# Reading an Antibody Interface on Acyl Carrier Protein

## The Chemical Problem of the Site

The target was an acyl carrier protein (ACP) from Acidobacteriota, a member of the family of small helical proteins that carry growing fatty acyl chains. Its surface posed a mixed problem. Greasy side chains lay among carboxylates, so a binder had to bury hydrophobic surface without leaving the acids unanswered, and polar groups pressed into the interface needed partners of their own. The binder was an antibody Fv with a heavy chain (HC) and a light chain (LC).

Everything said here about structure and binding was computed from models, and none of it has been tested at the bench.

Target sequence: MPPSILDQVRLIASDVFAYQADRIDTTSSPQTIESWDSVQHLNLVLALEDRFQVQLSPEDIERMQTIGDIANLLATKLKTISG

Starting binder, HC then LC: VH: QVQLPESGPRLVKPSETLSLTCSVSGESKRKRFKSYTWIRQHPGKGLEWIGNILDYRWSDYSPSLKTRLTISIDTSKNQFYLRLNSATAADTAVYYCARDSPGKKKKKKKRRALEVWGQGTTVTVSS VL: DIVMTQSPLSLPVTPGEPASISCRSSQSLLDSEGDTYVDWYLQKPGQSPQLLIYLNSNRFSGVPDRFSGSGSGTYFTLKISRVEAEDVGVYYCMQGLQSPPTFGQGTKVEIK

In silico complex, binder last:
Amino acid sequence: MPPSILDQVRLIASDVFAYQADRIDTTSSPQTIESWDSVQHLNLVLALEDRFQVQLSPEDIERMQTIGDIANLLATKLKTISG
Amino acid sequence: QVQLPESGPRLVKPSETLSLTCSVSGESKRKRFKSYTWIRQHPGKGLEWIGNILDYRWSDYSPSLKTRLTISIDTSKNQFYLRLNSATAADTAVYYCARDSPGKKKKKKKRRALEVWGQGTTVTVSS
Amino acid sequence: DIVMTQSPLSLPVTPGEPASISCRSSQSLLDSEGDTYVDWYLQKPGQSPQLLIYLNSNRFSGVPDRFSGSGSGTYFTLKISRVEAEDVGVYYCMQGLQSPPTFGQGTKVEIK
């Protein structure tokens, strides 16, 4: 079975933040992951764009408040692209 | 060439809000993820990082100022702002805005040096 | 916060001679990819700071090659191979590895 969008986001975030993947859930945020500052947020965006072959707008990036928000945003983007 | 003039009131009364504007000109539209930074320098002392904002509105704040500090951006006006609530004499300083470099082509973006600085504006907090 | 400690705080110089400024960090500034997060700035009298060296050893565009940076771990050095009168001002090191970025106290370089 291919990994879910959420699972892929968790693994990417784990790599970017140097944080254990099994401690990342849909509620994880900059308030719960100390290394999630503005620079690492940028790195997360670029890693997600590369993995999922999407381009995130400034408005999209602003809405990325939690890991759950990110997974939902990507799910929406991928349905639109794959049409 | 990128220019970052700072502006705002030079005198602020204690307990009032210190508000500054950085006007950005000469910036390339094609560069993505520009970051703008506020730095201050107290009289006769060194430099202190206050906080930054990316053009997608993510801000990081100095822990010592975080409870009083808001940094915001208006991309349509090419301006970013500093608001520091509950000003005290300890906030008297020269305030600079600065911009870091857009990231190099790397797998991982890194916190970058402050390549462009404004001229600075002096703010005095005094009754 | 990572503390940056500069030495000396005051450095009288003679034009034509070398100069050296050191900076110590309270913890290593080396990241997992081998980059060292020390930048150096010069603030000339009456001016805003200007970038000289980034990531320990890279000269910024337009900076004369008499300026060089080196060091590793927690100890870093800015060197001026032959001081010129225009090099006077206050030099700052800064770490960019951890938020918040922090500056050294500054080294005032002046002609003796």

Residues are numbered sequentially along each chain, not by an antibody scheme. The modeled site included the hydrophobic target residues Val39, Leu42, Leu46 and Ile61, along with the acidic Asp15, Asp37, Glu49 and Glu62. The starting binder could not be placed on the target with confidence, so its contacts could not be read. It served as the first template. Each variant was compared with the template of the moment, which changed only when a variant was predicted to bind better.

## CDR-H1 and CDR-H2: The First Two Heavy-Chain Loops

Evaluated first were the substitutions HC Phe33Ser in CDR-H1 and HC Leu54Ala in CDR-H2. This binder was predicted to bind more weakly than the template. Neither the old nor the new side chains had a reliable placement, so no contact could be blamed. Both substitutions removed hydrophobic bulk, which may have cost burial against a partly greasy site. The template stayed as it was.

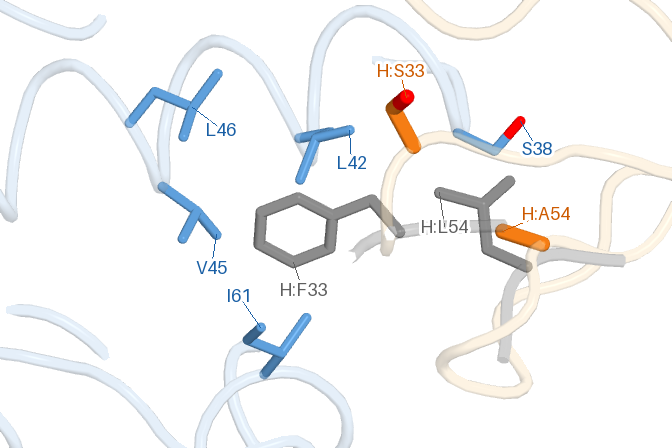
Old side chains in gray and new ones in orange for HC Phe33Ser and Leu54Ala, with target Ser38, Leu42, Val45, Leu46 and Ile61 in blue. The close-ups each come from a single predicted structure, whose polar contacts are dashed; the text goes by what most predictions agree on, which may be fewer bonds.

The next variant paired HC Arg32Asn in CDR-H1 with HC Tyr56Arg in CDR-H2. Once both were made, the interaction with the target was predicted to be undermined. The models again gave no dependable contacts before or after. One substitution removed a positive charge and the other added one while removing an aromatic ring, so total charge was unchanged. The loss of the ring is a possible reason, but the pair cannot be separated. The template was kept.

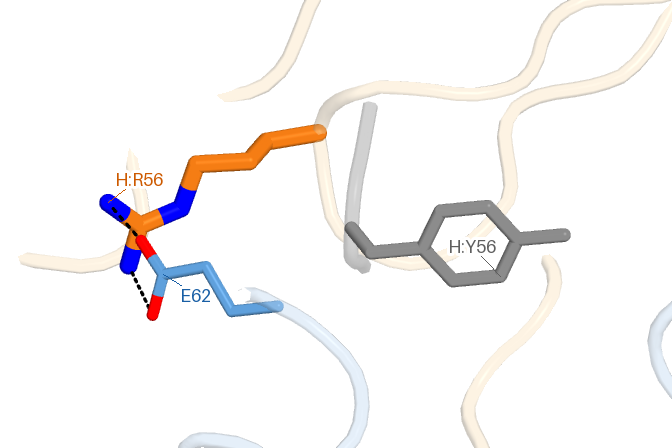
HC Tyr56Arg near target Glu62, with the old binder laid onto the new pose.

HC Leu54Ser and HC Tyr56Asn, both in CDR-H2, came next. This variant's grip on the target was predicted to be looser than before. Contacts were unresolved on both sides of the comparison. Two sizable side chains had become small polar ones, and the likely cost was lost hydrophobic and aromatic surface. The template did not change.

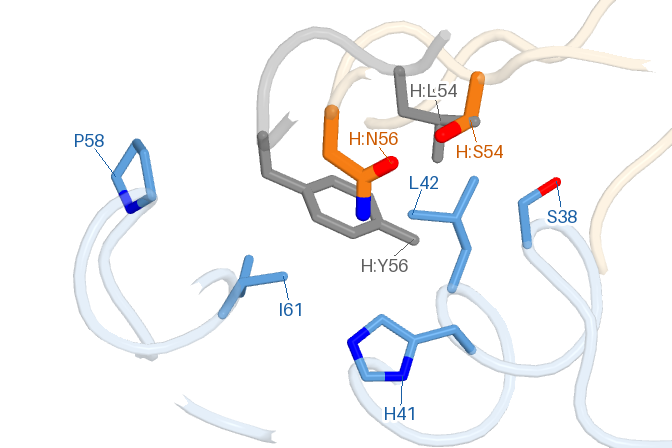
HC Tyr56Asn and Leu54Ser, with target Ser38, His41, Leu42, Pro58 and Ile61.

## CDR-H1 and the Lysine-Rich CDR-H3

HC Phe33Pro in CDR-H1 and HC Lys109Met in CDR-H3 were predicted to render the binder about equally potent at binding the target, relative to the template. In the variant's model, Pro33 rested against target Leu42. Met109 touched target Leu42, Asn43 and Leu46, and its backbone hydrogen-bonded to target Asn43. With the template's own contacts unresolved, these could not be counted as gains. Methionine's hydrophobic contacts may have offset the loss of the phenylalanine ring. The template stayed in place.

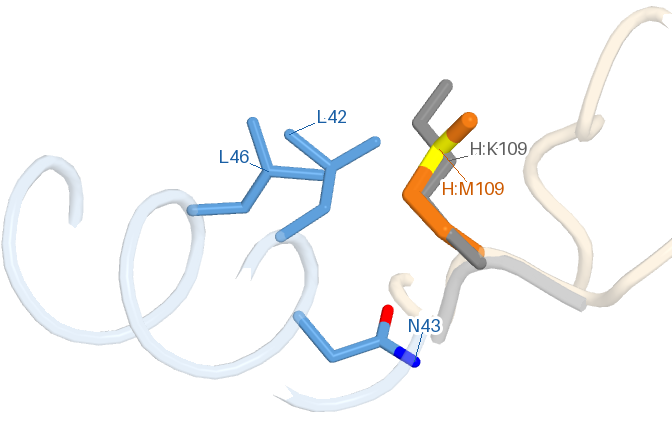
HC Lys109Met, with target Leu42, Asn43 and Leu46.

Evaluated next were HC Arg32Gln in CDR-H1 and HC Lys108Leu in CDR-H3. This binder was predicted to bind more weakly than the template. No trustworthy contacts were available for either residue in either form. Both substitutions removed a positive charge, which may have been a poor trade beside an acidic target. The variant was set aside.

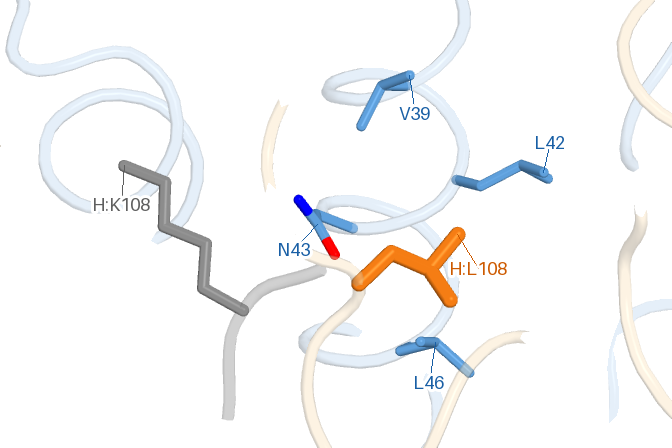
HC Lys108Leu near target Val39, Leu42, Asn43 and Leu46, with the old binder laid onto the new pose.

HC Lys108Leu was then combined with HC Phe33Leu in CDR-H1. With both in place, the interaction with the target was predicted to be undermined. The contacts were still unreadable. Leucine is hydrophobic but lacks phenylalanine's flat ring, and the lysine's charge was lost as well. Either change could have contributed. The template was retained.

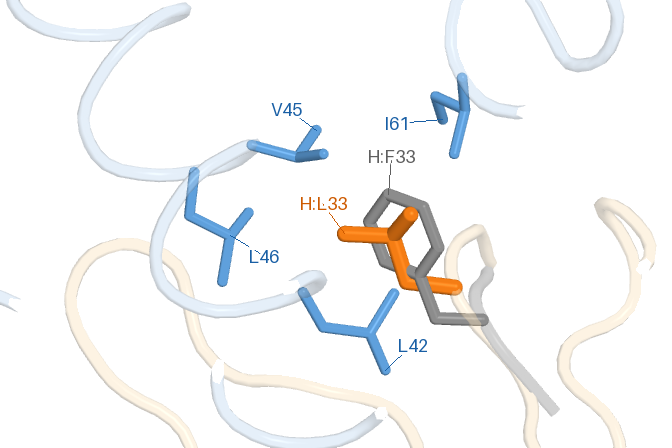
HC Phe33Leu, with target Leu42, Val45, Leu46 and Ile61.

## CDR-H3 and the Light Chain

The next variant carried HC Pro102Phe in CDR-H3 and LC Asp35Ile in CDR-L1. Its grip on the target was predicted to be tighter than before. Phe102 now lay against target Val39 and Leu42, whereas Pro102 had had no reliable placement. LC Ile35 made no steady contact with the target. A large aromatic side chain on two aliphatic residues is a plausible source of the gain, although the light-chain change was not tested apart from it. Both substitutions were carried forward into a new template.

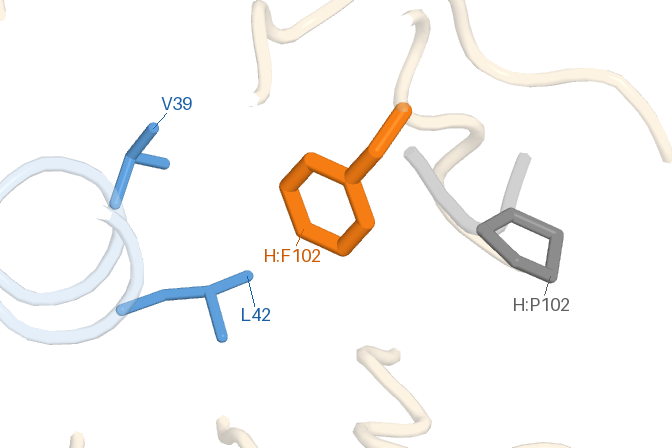
HC Pro102Phe at target Val39 and Leu42, with the old binder laid onto the new pose.

## CDR-H2 with CDR-H3 and CDR-L3

HC Tyr56Lys in CDR-H2 and HC Phe102Lys in CDR-H3 were predicted to render the binder less potent at binding the target than the template. In the template, the Tyr56 side chain hydrogen-bonded to the backbone of target Ser38 and lay against target His41 and Ile61, while Phe102 covered target Val39 and Leu42. The variant could not be placed confidently. Lysine probably could not replace either ring on this hydrophobic ground. The template stood.

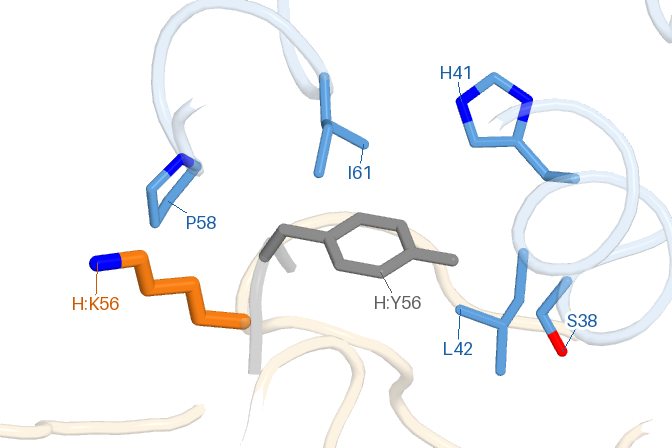
HC Tyr56Lys, laid onto the earlier design's pose, with target Ser38, His41, Leu42, Pro58 and Ile61.

Evaluated next were HC Tyr56Lys again and HC Lys108Asn in CDR-H3. This binder was predicted to bind far more weakly than the template. Tyr56 had the contacts just described, and Lys108 had only a light touch on target Asp15, Val16 and Asn43. Neither replacement could be placed reliably. The pair gave up an aromatic ring at 56 and a positive charge near Asp15, and both losses may have mattered. Nothing was carried forward.

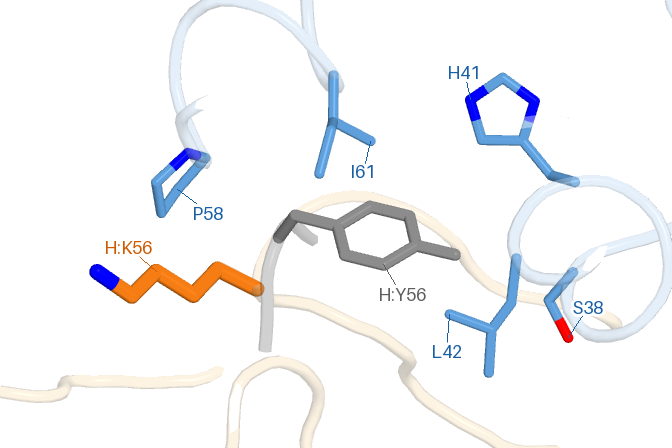
HC Tyr56Lys from the pairing with Lys108Asn, laid onto the earlier design's pose, with target Ser38, His41, Leu42, Pro58 and Ile61.

HC Tyr56Arg was then joined to LC Ser99Arg in CDR-L3. Once these were made, the interaction with the target was predicted to be undermined. The template's Tyr56 contacts with target Ser38, His41 and Ile61 were no longer resolved. LC Ser99 had only grazed target Asp37, and LC Arg99 had no dependable position. Added positive charge evidently did not make up for what was lost, perhaps including the tyrosine ring. The template was unchanged.

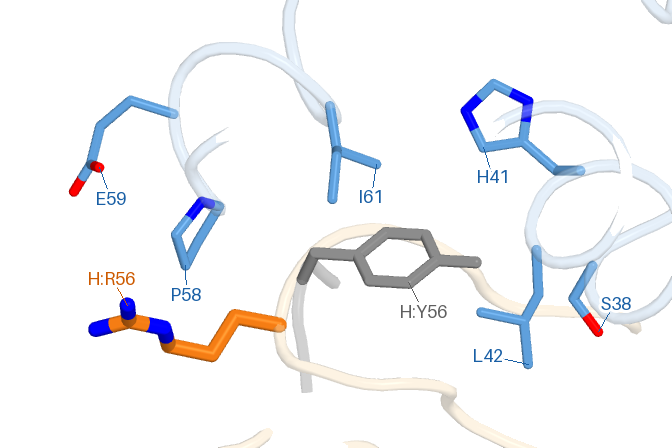
HC Tyr56Arg, laid onto the earlier design's pose, with target Ser38, His41, Leu42, Pro58, Glu59 and Ile61.

## CDR-H1 and CDR-H2: The Leu42–Ile61 Surface and Ser38

The following variant combined HC Phe33Ile in CDR-H1 with HC Asn52Tyr in CDR-H2. Its grip on the target was predicted to be far looser than before. In the template, Phe33 lay against target Leu42, Leu46 and Ile61, and Asn52 hydrogen-bonded to target Ser38. Neither new side chain could be placed with confidence. Tyrosine is much larger than asparagine and may not have fitted in its place, while isoleucine lacked the ring. The two effects could not be divided, and the template remained.

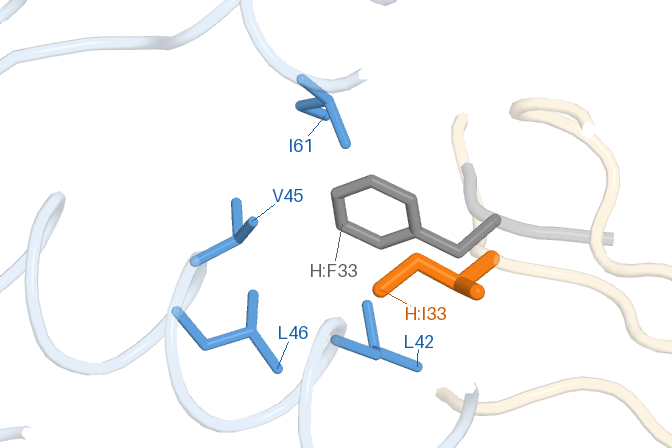
HC Phe33Ile, laid onto the earlier design's pose, with target Leu42, Val45, Leu46 and Ile61.

HC Phe33Met in CDR-H1 and HC Tyr56Ile in CDR-H2 were predicted to render the binder less potent at binding the target than the template. The template's Phe33 contacts with target Leu42, Leu46 and Ile61, and its Tyr56 contacts with Ser38, His41 and Ile61, had no reliable counterparts in the variant. Both replacements were hydrophobic, so greasiness alone was apparently not enough, and the missing aromatic rings offer a possible reason. The template was kept.

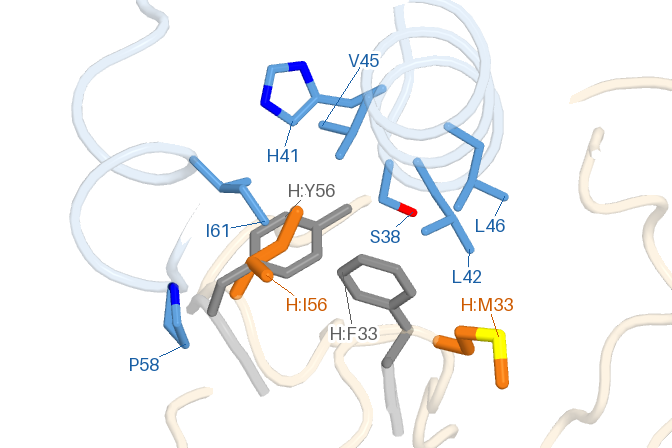
HC Phe33Met and Tyr56Ile, laid onto the earlier design's pose, with target Ser38, His41, Leu42, Val45, Leu46, Pro58 and Ile61.

Evaluated next were HC Tyr56Phe and HC Trp58Phe, both in CDR-H2. This binder was predicted to bind more strongly than the template. Phe56 kept the contacts with target His41 and Ile61 but lost the hydrogen bond to the backbone of Ser38. Phe58 touched the same residues as Trp58 had: target Pro30, Trp36, Asp37, Ser38 and His41. HC Phe33 lost its contact with target Leu46. The contact list therefore showed losses and no gains, and did not explain the improvement. One possibility is that removing polar groups from a buried aromatic surface saved some cost of stripping away water. Both substitutions entered the new template.

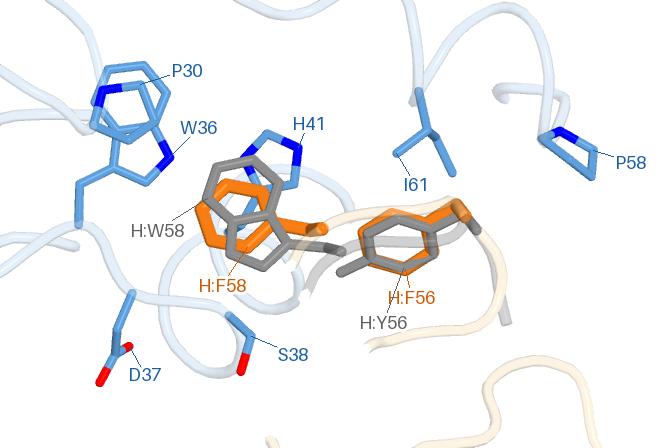
HC Trp58Phe and Tyr56Phe, with target Pro30, Trp36, Asp37, Ser38, His41, Pro58 and Ile61.

HC Asn52His and HC Asp60Ala, also in CDR-H2, followed. With these in place, the interaction with the target was predicted to be severely undermined. His52 kept the hydrogen bond to target Ser38 and added further contact with it. Asp60 had hydrogen-bonded to both the side chain and the backbone of Ser38 and had touched Asp37 and Ser38, despite its like charge near Asp37. Ala60 only grazed Ser38. Since alanine's side chain cannot hydrogen-bond, the losses at 60 are the likelier cause, though His52 was not tested alone. The template stayed.

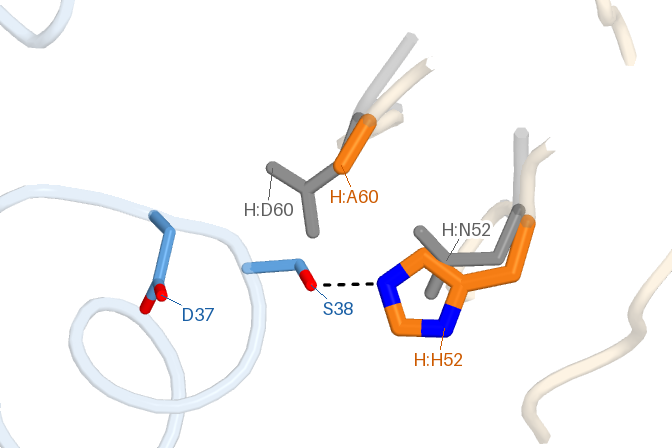
HC Asp60Ala and Asn52His, with target Asp37 and Ser38.

The next variant joined HC Phe33Ser in CDR-H1 to HC Arg57His in CDR-H2. Its grip on the target was predicted to be looser than before. Phe33 had touched target Leu42 and Ile61, but Ser33 made no steady contact. Arg57 had formed a salt bridge with target Glu62, and His57 substituted a hydrogen bond and close contact. HC Arg32 also lost its hydrogen bond to the backbone of target Leu56. Lost hydrophobic surface and a weakened charge pairing probably both counted. The template was retained.

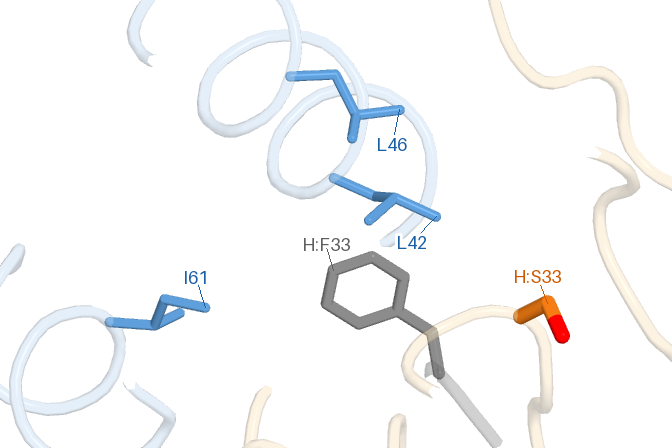
HC Phe33Ser, with target Leu42, Leu46 and Ile61.

## CDR-H3 at Asp15 and Asn43

HC Lys106Gly and HC Lys108Tyr, both in CDR-H3, were predicted to render the binder more potent at binding the target than the template. Residue 106 made no steady contact in either form. Lys108 had touched only target Asn43, whereas Tyr108 hydrogen-bonded to target Asp15 and also met Val16 and Asn43. The unchanged HC Lys107 gained a salt bridge with Asp15. Tyrosine can offer both a ring and a polar hydroxyl, which may suit this mixed patch, but glycine's part in the gain was not isolated. The template now included both substitutions.

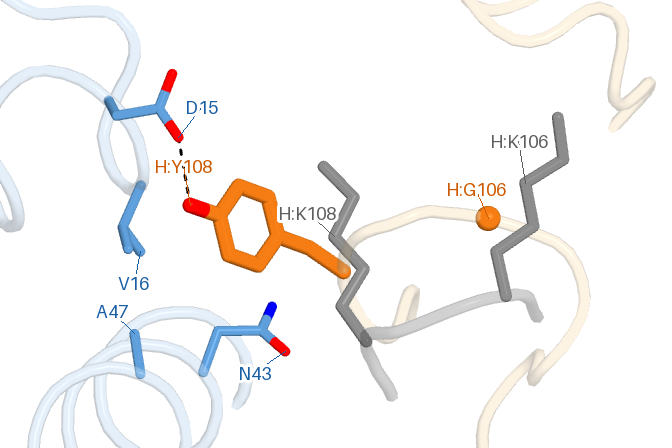
HC Lys108Tyr and Lys106Gly, with target Asp15, Val16, Asn43 and Ala47.

## CDR-H2, CDR-H3 and CDR-H1: Charge at the Edges

Evaluated next were HC Asp60Gln in CDR-H2 and HC Lys107Gly in CDR-H3. This binder was predicted to bind far more weakly than the template. Gln60 kept the hydrogen bonds to target Ser38 and the contact with Asp37, but lost its other contact with Ser38. Gly107 gave up the salt bridge with target Asp15. Tyr108 lost its hydrogen bond and contact with Asp15, and HC Leu54 lost its contact with target Leu42. Tyr108 did gain contact with Leu46, and HC Arg112 gained a salt bridge with Asp37. The broken pairing at Asp15 is a plausible main cost, but the two substitutions were not separated. The template was unchanged.

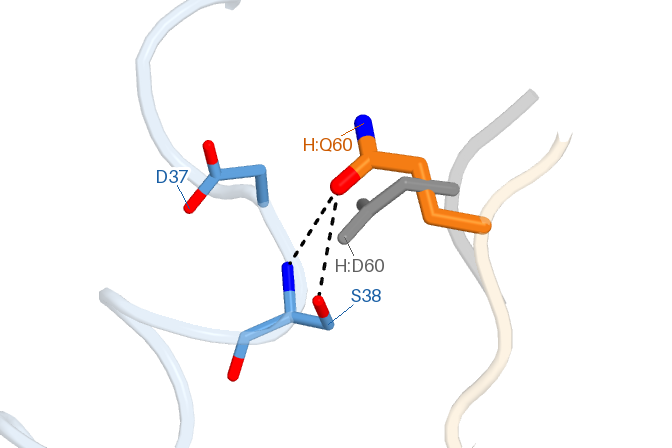
HC Asp60Gln, with target Asp37 and Ser38.

HC Lys31Asn in CDR-H1 was then paired with HC Lys110Glu in CDR-H3. Once both were made, the interaction with the target was predicted to be undermined. Residue 31 made no steady contact before or after, and residue 110 only skimmed target Val39 in both forms. The contacts thus did not explain the result. Together the substitutions removed two positive charges and added a negative one, which may be unfavorable at longer range near an acidic target. Neither was carried forward.

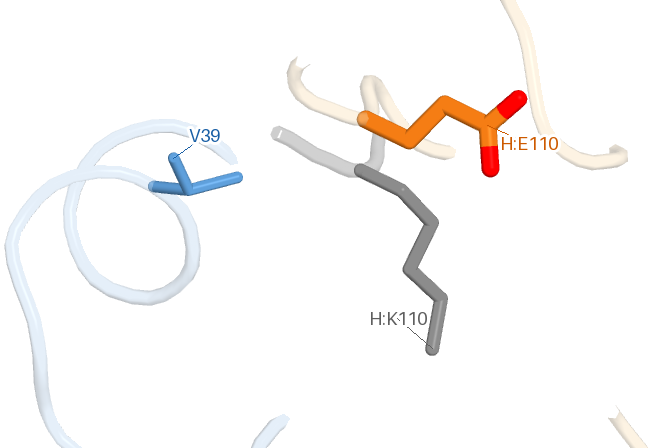
HC Lys110Glu, with target Val39.

## The Assembled Interface

The best design overall was the template built from Pro102Phe, Tyr56Phe, Trp58Phe, Lys106Gly and Lys108Tyr in HC and Asp35Ile in LC. It was predicted to bind far better than the starting binder, and its modeled interface carried moderate confidence.

Final binder, HC then LC: VH: QVQLPESGPRLVKPSETLSLTCSVSGESKRKRFKSYTWIRQHPGKGLEWIGNILDFRFSDYSPSLKTRLTISIDTSKNQFYLRLNSATAADTAVYYCARDSFGKKGKYKKRRALEVWGQGTTVTVSS VL: DIVMTQSPLSLPVTPGEPASISCRSSQSLLDSEGITYVDWYLQKPGQSPQLLIYLNSNRFSGVPDRFSGSGSGTYFTLKISRVEAEDVGVYYCMQGLQSPPTFGQGTKVEIK

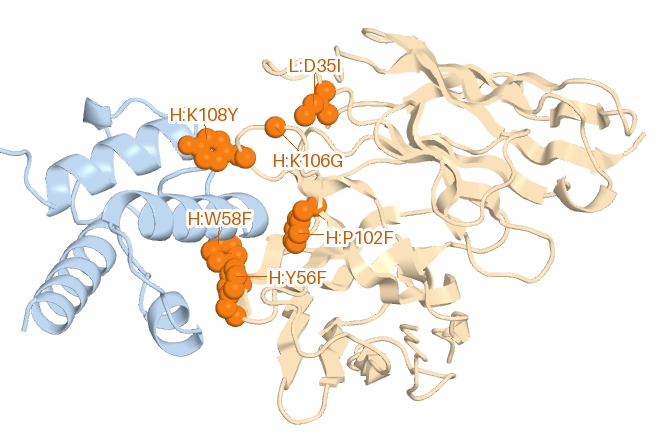
The whole final complex, with the target in pale blue, the binder in pale orange, and the side chains that differ from the start shown as orange spheres.

## What This Target Wants from a Binder

The predictions favor a binder that works mainly through its heavy chain. For the hydrophobic surface around target Leu42 and Ile61, they favor aromatic side chains at HC 33 and 56. Serine, leucine, isoleucine and methionine at 33 all appeared in weaker variants, though always beside a second substitution, and proline came out about even when paired with Lys109Met. At 56, lysine, arginine, asparagine and isoleucine fared poorly in their pairs, while phenylalanine appeared in an improved one. Phenylalanine also suited 58 and 102 in improved pairs, and Leu54 is best left large and hydrophobic.

Around target Ser38, the safer course is to keep Asn52 and Asp60. Every variant that changed either was predicted to be far weaker, even where hydrogen bonds to Ser38 survived, but each also carried another change.

For the acids, the predictions favor positive charge placed where it has a partner: Arg32 at target Glu49, Arg57 at Glu62 and Lys107 at Asp15. Tyr108 complements Lys107 at Asp15, whereas leucine and asparagine at 108 appeared only in weaker pairs. Positive charge is no cure-all, since lysine or arginine at 56 did not help. The main things to avoid are trading aromatic rings for small or charged groups in the hydrophobic center, and stripping positive charge from the rim.